Designing an antibody against a Bifidobacterium helix-turn-helix domain-containing protein

Target sequence: MDSMKYSATVAKRVDKALSSAKFSVSEASEKSGIPRVTLTRRLRYPASSPFTVRELHQIAEAIGCDVSEFFIRDKKS

Starting antibody, numbered sequentially along each chain: VH: QVQLKESGPGLVAPSQSLSITCTVSGFSLTRYPISWIRQPPGKGLEWLGVIYLKSGGDYNSAFLSRLSISKDNSKSQVFLKMNSLQTDDTAIYYCVRLEGPGYDVWGAGTTVTVSS VL: DVLMTQTPLSLPVSLGDQASISCRSSQSLDKDDIHNHLEWYLQKPGQSPQLLIYKVSNRASGVPDRFSGSGSGTDFTLKINRVEAEDLGLYYCFQANSRPWTFGGGTKLEIK

A model of the two together, with the target as the first chain:
């Protein structure tokens, strides 16, 4: 999986986690400390504006989940 | 099977405190938020609050001064505490699992009556 | 807090009728959010509530296709195309877009 597809998949997992815990983008921004415009760009355009590791940790802390839920675990052949 | 079971005191005198325990099985409290929702006799549903996976929660603003929700993940238990009960706190109290679509699994509820 | 107003409070029907339940919010539910968590619940007599519709229009697992949800902004509707006896009970709309989350007052679907 290339890095752009990986970044897009991570963003989809973040979006699912936010939706599952019923956080709006505005609430997630407030609780995580990530500016709303930045968070929106990460969710809408993850290939060109990928989440940083620090941002993923901030979101996980804000919504009370484990940051490992956002990462893809691939088997290597 | 996924199950939530509420255990409460039944009858409580006015001005006293309410404690209800929700015991869950078939899933981990580290993976699903839990809410408390109540229903007074002949009335509608009232959202009380939610507790998240690792930490934190949110409460109905009308109950903020007298309501707390806590949990023990290792015991699979969620706790509701409400102080200063009055007769209009008489209701069925539900603990409910939150999943992405919504509240997918409800406990059967426990009836709490506040009466002298 | 977001106030959810349901109408009617009571909806008497004959079996096989169409039924329509309205839910209105005190502020727009879909402003600036990626997801609109407007939900519908049914409480059958003597039972705990069950989820029918999520995100305005999506049927929960096992919910018959005679149930449909629609709406946007402040106005939302649940429709039942052909009412069956098992559809009788209390219907609640619920918003999970703005904390604290709030239920509507309920609509009793009952036989005429």
């Amino acid at each position: 999986m290339d890095s752009m597809k990986y970044s897009a998949t991570v963003a989809k997992r973040v979006d699912k986690a936010l939706s599952s815990a019923k956080f709006s983008v505005s609430e997630a921004s407030e609780k995580s400390g990530i500016p709303r415009v930045t968070l929106t760009r990460r969710l809408r355009y993850p290939a060109s504006s990928p989440f940083t590791v620090r941002e993923l940790h901030q979101i996980a802390e804000a919504i009370g989940c484990d940051v490992s839920e956002f990462f893809i675990r691939d088997k290597k052949s | 099977q996924v199950q939530l079971k509420e255990s409460g005191p039944g009858l409580v005198a006015p001005s006293q405190s309410l404690s209800i325990t929700c015991t869950v099985s078939g899933f981990s409290l580290t993976r699903y938020p839990i809410s408390w929702i109540r229903q007074p006799p002949g009335k509608g549903l009232e959202w009380l609050g939610v507790i998240y996976l690792k930490s934190g929660g949110d409460y109905n603003s009308a109950f903020l001064s007298r309501l707390s929700i806590s949990k023990d993940n290792s015991k699979s238990q969620v706790f509701l505490k409400m102080n200063s009960l009055q007769t209009d706190d008489t209701a069925i109290y539900y603990c409910v699992r939150l999943e992405g679509p919504g509240y997918d699994v409800w406990g059967a509820g426990t009836t709490v009556t506040v009466s002298s | 807090d977001v106030l959810m107003t349901q109408t009617p409070l009571s909806l008497p029907v004959s079996l096989g009728d169409q039924a329509s339940i309205s839910c209105r919010s005190s502020q727009s539910l879909d402003k600036d959010d990626i997801h609109n968590h407007l939900e519908w619940y049914l409480q059958k007599p003597g039972q705990s509530p069950q989820l029918l519709i999520y995100k305005v229009s999506n049927r929960a697992s096992g919910v018959p296709d005679r149930f449909s949800g629609s709406g946007s902004g402040t106005d939302f509707t649940l429709k039942i195309n052909r009412v069956e006896a098992e559809d009788l009970g209390l219907y609640y709309c619920f918003q999970a877009n703005s904390r604290p989350w709030t239920f509507g007052g309920g609509t009793k679907l009952e036989i005429k």

All structures and binding effects here are computed rather than measured, and may be mistaken.

Problem: Heavy Lys54 in CDR-H2 forms a backbone hydrogen bond with target Gly64. What does arginine in its place do?

Solution: Computed binding holds level, and the starting design remains the current lead. Arginine keeps the bond and adds a salt bridge to target Asp66, without evident benefit.

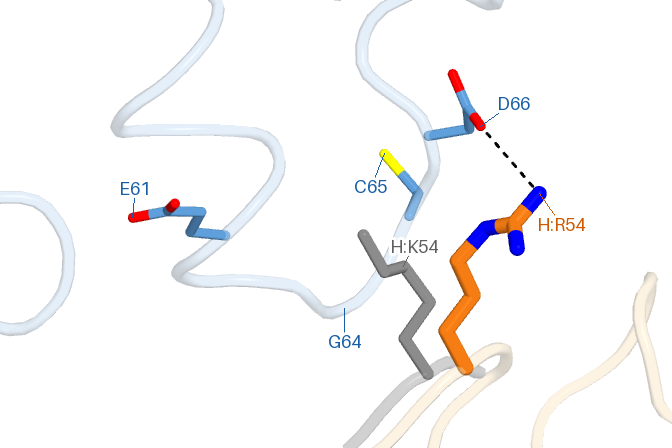
Arginine in place of heavy Lys54 near target Gly64 and Asp66, with the old side chain gray, the new one orange and target residues blue. In every panel, a dashed line is a polar contact in that particular model; the description keeps to bonds found in a majority of the models.

Problem: Heavy Leu53 rests against target Gly64, heavy Gly100's backbone bonds to target Lys22, and light Ser98 grazes target Glu27. What if they become threonine, alanine and lysine, respectively?

Solution: Computed binding goes up, making this the current lead. Thr53 makes only faint contacts, Ala100 keeps the bond, and Lys98 still just grazes Glu27. These contacts do not explain the gain.

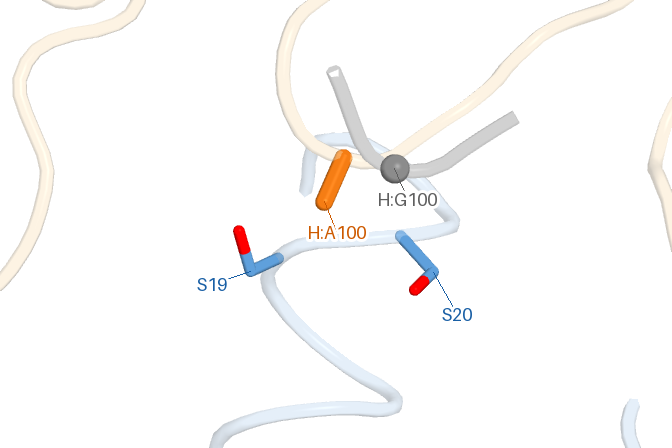
Alanine in place of heavy Gly100, near target Ser19 and Ser20.

Problem: Heavy Ser55 also bonds backbone to backbone with target Gly64. Can glycine stand in?

Solution: The variant underperforms in silico and is dropped. Gly55 has no steady contact, and heavy Tyr52 and Lys54 lose touch with target Ile63 and Asp66, respectively. Glycine's flexibility may loosen the loop.

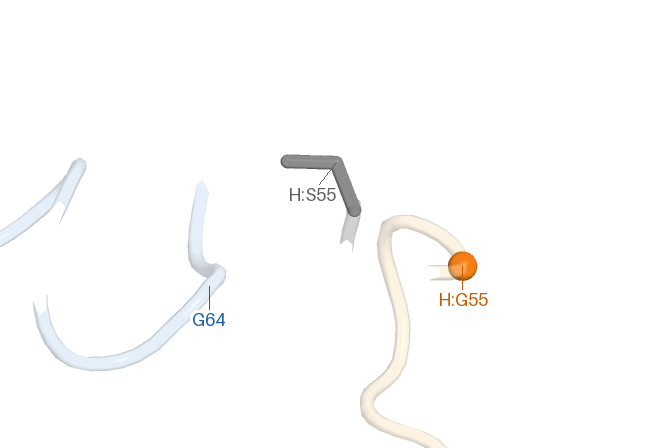
Glycine in place of heavy Ser55, near target Gly64.

Problem: Light Asp33 bonds to the backbone of target Val25 and Ser26 and pairs with target Arg36. Light Lys98 grazes target Glu27, while light Arg99 forms a salt bridge with it and bonds to the backbone of target Ala21 and Lys22. How do threonine at 33, tyrosine at 98 and asparagine at 99 fare?

Solution: They score far below the current lead, with no reliable bound arrangement. Removing two salt bridges is a plausible cause, but no single substitution can be blamed.

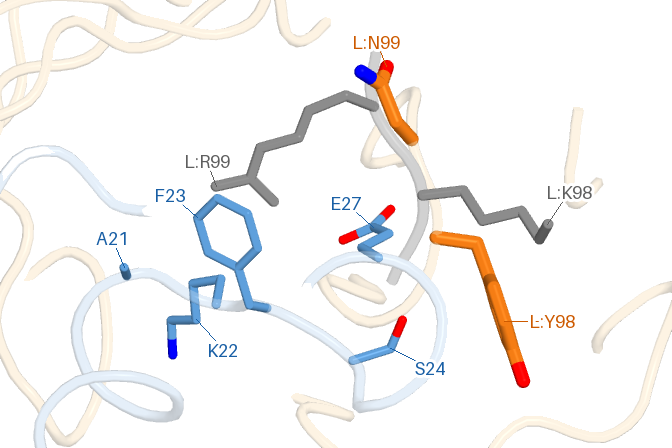
Asparagine in place of light Arg99 and tyrosine in place of light Lys98, near target Ala21, Lys22, Phe23 and Glu27.

Problem: Besides its polar contacts, light Arg99 lies against target Phe23. What about tyrosine in its place, alone?

Solution: Computed binding goes down sharply, and the complex cannot be placed with confidence. An aromatic ring apparently cannot replace arginine's positive charge and multiple hydrogen bond donors.

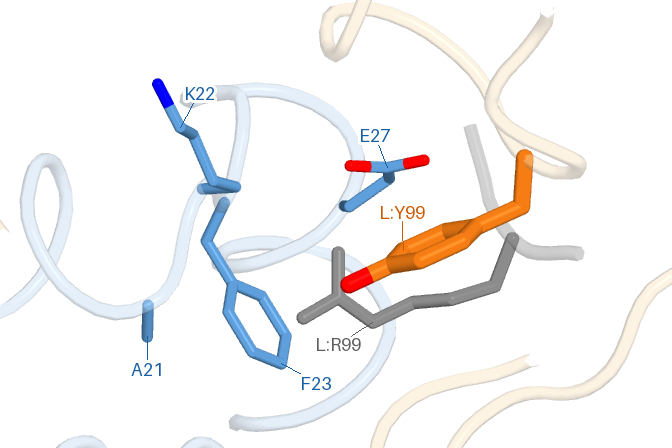
Tyrosine in place of light Arg99, near target Ala21, Lys22, Phe23 and Glu27.

Problem: Heavy Lys54 now pairs with target Asp66, heavy Ala100 bonds to target Lys22, and light Arg99 pairs with target Glu27. What follows from asparagine, serine and proline in their respective places?

Solution: The variant badly underperforms in silico, again without a trustworthy binding position. Losing Arg99 could be enough, though the other substitutions may contribute.

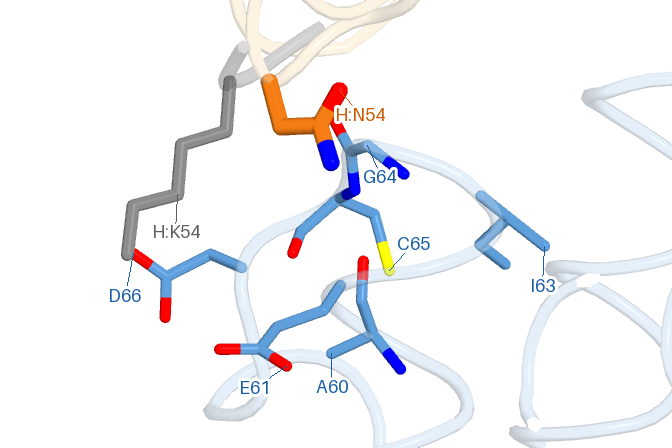
Asparagine in place of heavy Lys54, laid onto the earlier design's pose near target Gly64, Cys65 and Asp66.

Problem: Heavy Tyr52 nestles against target Ala21, Phe23, Ile63 and Gly64, and light Glu39 forms a salt bridge with target Lys22. What happens with arginine in place of Tyr52 and isoleucine in place of Glu39?

Solution: The pair scores below the current lead. Arg52 leaves Ala21 and Phe23 and sits near the like charge of target Lys31, while Ile39 hardly reaches Lys22. Either repulsion or the lost contacts could be responsible.

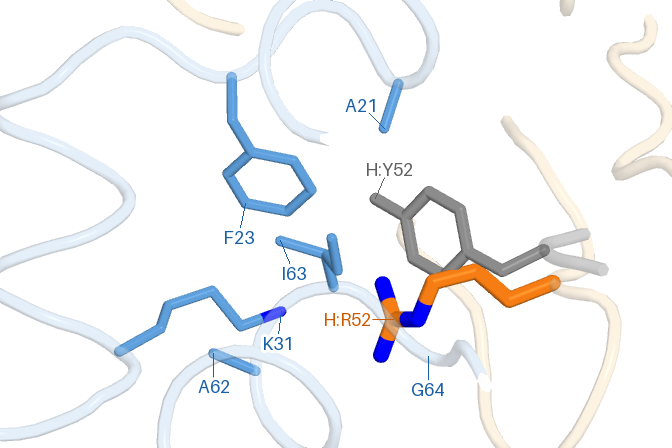
Arginine in place of heavy Tyr52, near target Phe23, Lys31 and Ile63.

Problem: Heavy Pro101 and light His37 both hydrogen-bond to target Lys22, the proline through its backbone, and His37 also touches target Ser19. What about glutamate in place of Pro101 and tyrosine in place of His37?

Solution: This variant outperforms the current lead in silico and replaces it. Glu101 only brushes Lys22, while Tyr37 lies against Ser19 and Lys22 and bonds to the backbone of target Phe23. Tyrosine's longer reach may help, but neither substitution is tested alone.

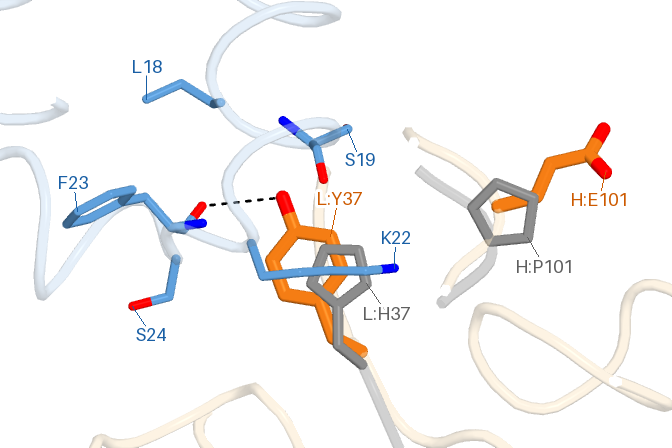
Tyrosine in place of light His37 and glutamate in place of heavy Pro101, near target Ser19, Lys22 and Phe23.

Problem: Heavy Pro33 in CDR-H1 skims target Ser20 and Ala21. How does asparagine compare?

Solution: Computed binding goes up, and asparagine is carried forward. It bonds to the backbone of Ser20, probably using an amide donor that proline lacks.

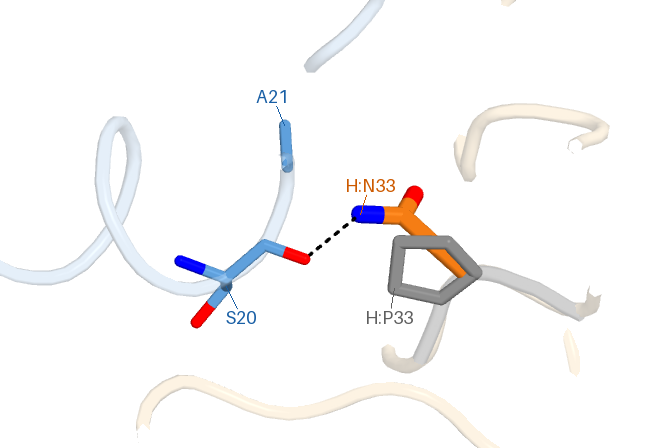
Asparagine in place of heavy Pro33, near target Ser20 and Ala21.

Problem: Light His35 hydrogen-bonds to target Asp15. What does alanine do there?

Solution: It scores below the current lead. Alanine makes no lasting contact, suggesting that the bond to the aspartate is useful.

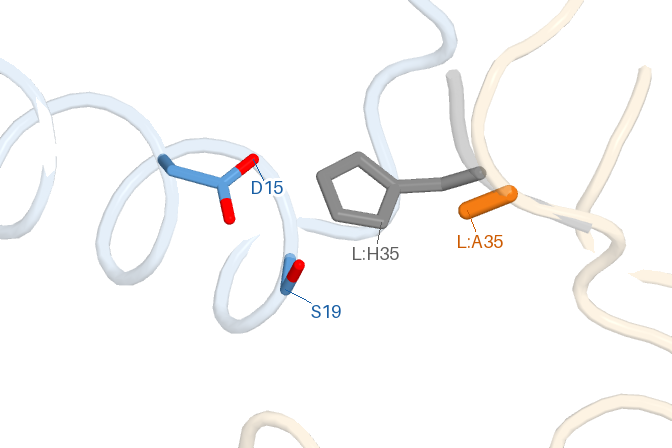
Alanine in place of light His35, near target Asp15 and Ser19.

Problem: Heavy Ser55 bonds to target Gly64, light Ile34 sits against target Val25, Thr40, Leu43 and Arg44, and light Lys98 grazes target Glu27. What if they become leucine, threonine and arginine, respectively?

Solution: Computed binding goes down, so the current lead stays. Leu55 keeps the backbone bond and Arg98 remains peripheral, but Thr34 loses hold of its patch. A smaller, more polar side chain probably suits that largely hydrophobic surface poorly, though its effect is not isolated.

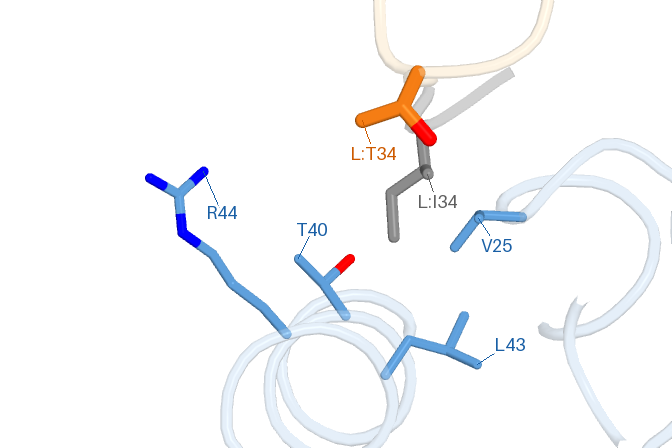
Threonine in place of light Ile34, near target Val25, Thr40, Leu43 and Arg44.

Problem: Heavy Asp58 only lightly touches target Phe23 and Lys31 at this stage. What does tyrosine change?

Solution: The variant scores about even with the current lead and is not kept. Tyr58 finds no steady partner, suggesting that this position contributes little.

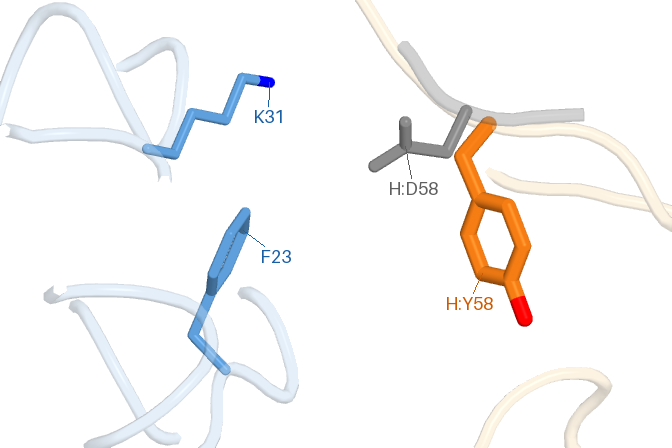
Tyrosine in place of heavy Asp58, near target Phe23 and Lys31.

Problem: Heavy Ser55 bonds to target Gly64, heavy Glu101 brushes target Lys22, and light Lys55 hydrogen-bonds to target Ser19. How do methionine at both positions 55 and leucine at heavy 101 fare?

Solution: They fall far below the current lead in silico. Both hydrogen bonds disappear, and Leu101 stays marginal. Heavy Met55 meets target Ile63, while heavy Tyr52 loses Ile63, Phe23 and Gly64. Methionine may crowd the tyrosine out, but the blame cannot be divided.

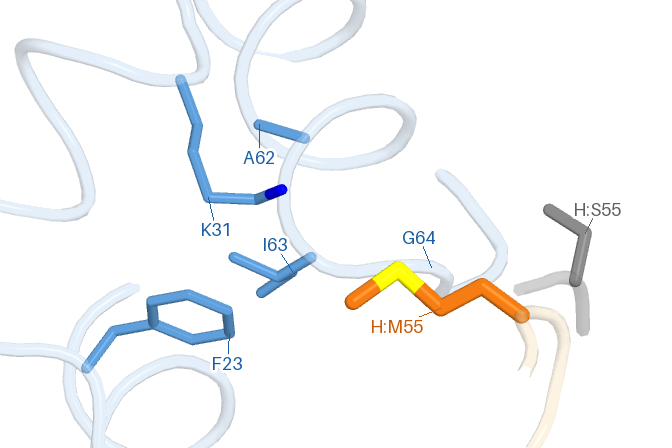
Methionine in place of heavy Ser55, near target Phe23, Ile63 and Gly64.

Problem: Light Asp33's contact is now a salt bridge with target Arg36. What does glutamate in its place do?

Solution: Computed binding goes up, and this becomes the current lead. Glu33 gives up the bridge, touches target Ser24, and bonds to the backbone of target Val25 and Ser26 and to Ser26's side chain. The extra carbon probably lets its carboxylate settle at this helix's start, where backbone NH groups welcome negative charge.

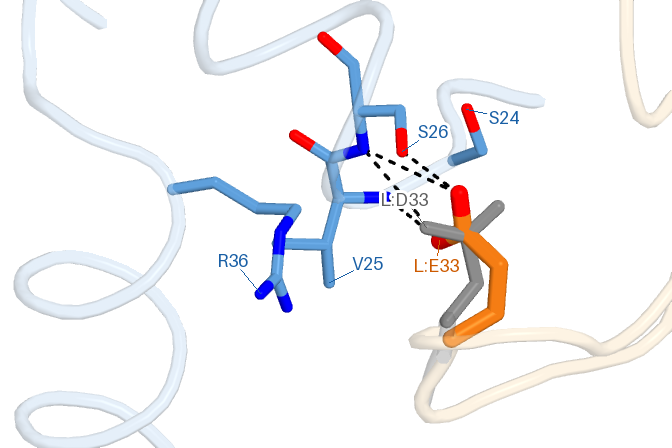
Glutamate in place of light Asp33, near target Ser24, Val25, Ser26 and Arg36.

Problem: Heavy Lys54 bonds to target Gly64 and pairs with target Asp66, while heavy Glu99 skims target Ser19, Ser20 and Lys22. What about arginine in place of Lys54 and isoleucine in place of Glu99?

Solution: Computed binding is essentially unchanged, and the current lead stands. Both new residues repeat the old contacts, so either positive side chain seems to serve Asp66.

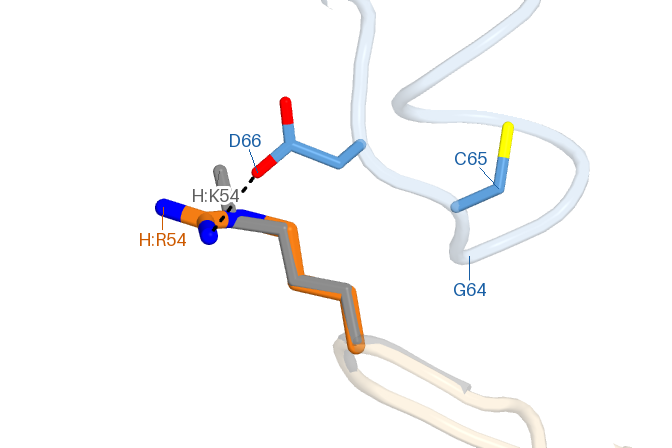
Arginine in place of heavy Lys54, near target Gly64, Cys65 and Asp66.

Problem: What does isoleucine in place of heavy Glu99 do alone, given those faint contacts?

Solution: It ties with the current lead in silico and is not kept. Isoleucine skims the same residues, probably too lightly for its chemistry to matter.

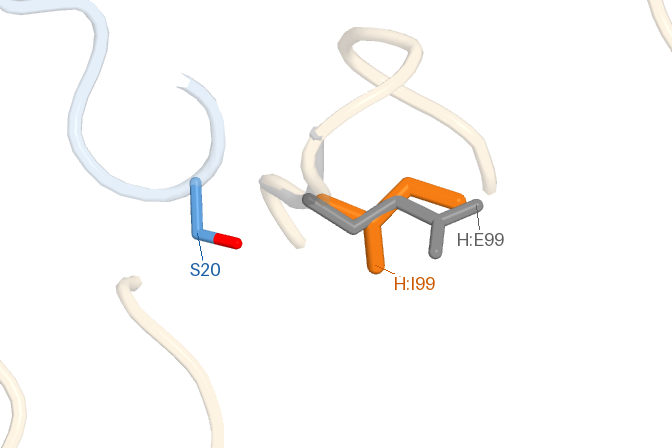
Isoleucine in place of heavy Glu99, near target Ser20.

The best design carries heavy Asn33, Thr53, Ala100 and Glu101 with light Glu33, Tyr37 and Lys98. It far outperforms the starting antibody in silico, with a confidently modelled interface.

Final sequence: VH: QVQLKESGPGLVAPSQSLSITCTVSGFSLTRYNISWIRQPPGKGLEWLGVIYTKSGGDYNSAFLSRLSISKDNSKSQVFLKMNSLQTDDTAIYYCVRLEAEGYDVWGAGTTVTVSS VL: DVLMTQTPLSLPVSLGDQASISCRSSQSLDKDEIHNYLEWYLQKPGQSPQLLIYKVSNRASGVPDRFSGSGSGTDFTLKINRVEAEDLGLYYCFQANKRPWTFGGGTKLEIK

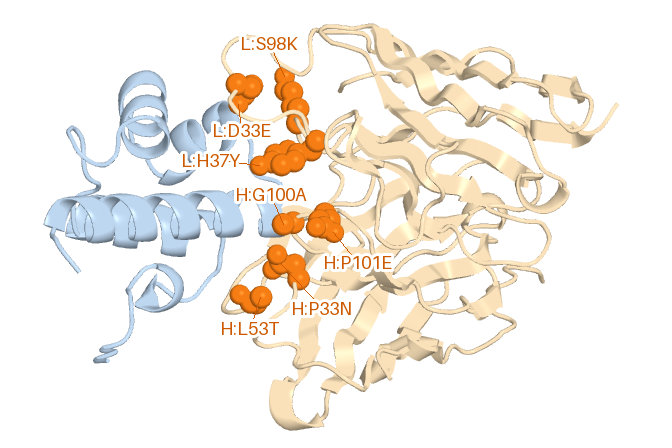
The final complex, with the target pale blue, the antibody pale orange and side chains that differ from the start as orange spheres.

The predictions favor a binder centered on target Ser19 to Glu27. Arginine at light 99 has the strongest support, pairing with target Glu27 and bonding to nearby backbone. Target Lys22 is surrounded by light Glu39's negative charge and the side chains of light Tyr37, light Trp101 and heavy Leu98. Well-placed polar groups also count: glutamate at light 33 for target Val25 and Ser26, asparagine at heavy 33 for target Ser20, and histidine at light 35 for target Asp15.

With less direct evidence, the predictions favor hydrophobic isoleucine at light 34 against target Val25 and Leu43, and aromatic tyrosine at heavy 52 against target Phe23 and Ile63. Heavy 54 takes lysine or arginine, and heavy 58 and 99 tolerate the substitutions tried. Avoid replacing light Arg99 or putting glycine at heavy 55, and be wary of bulk at that serine, positive charge near target Lys31, or nonpolar replacements for light Glu39 and Lys55.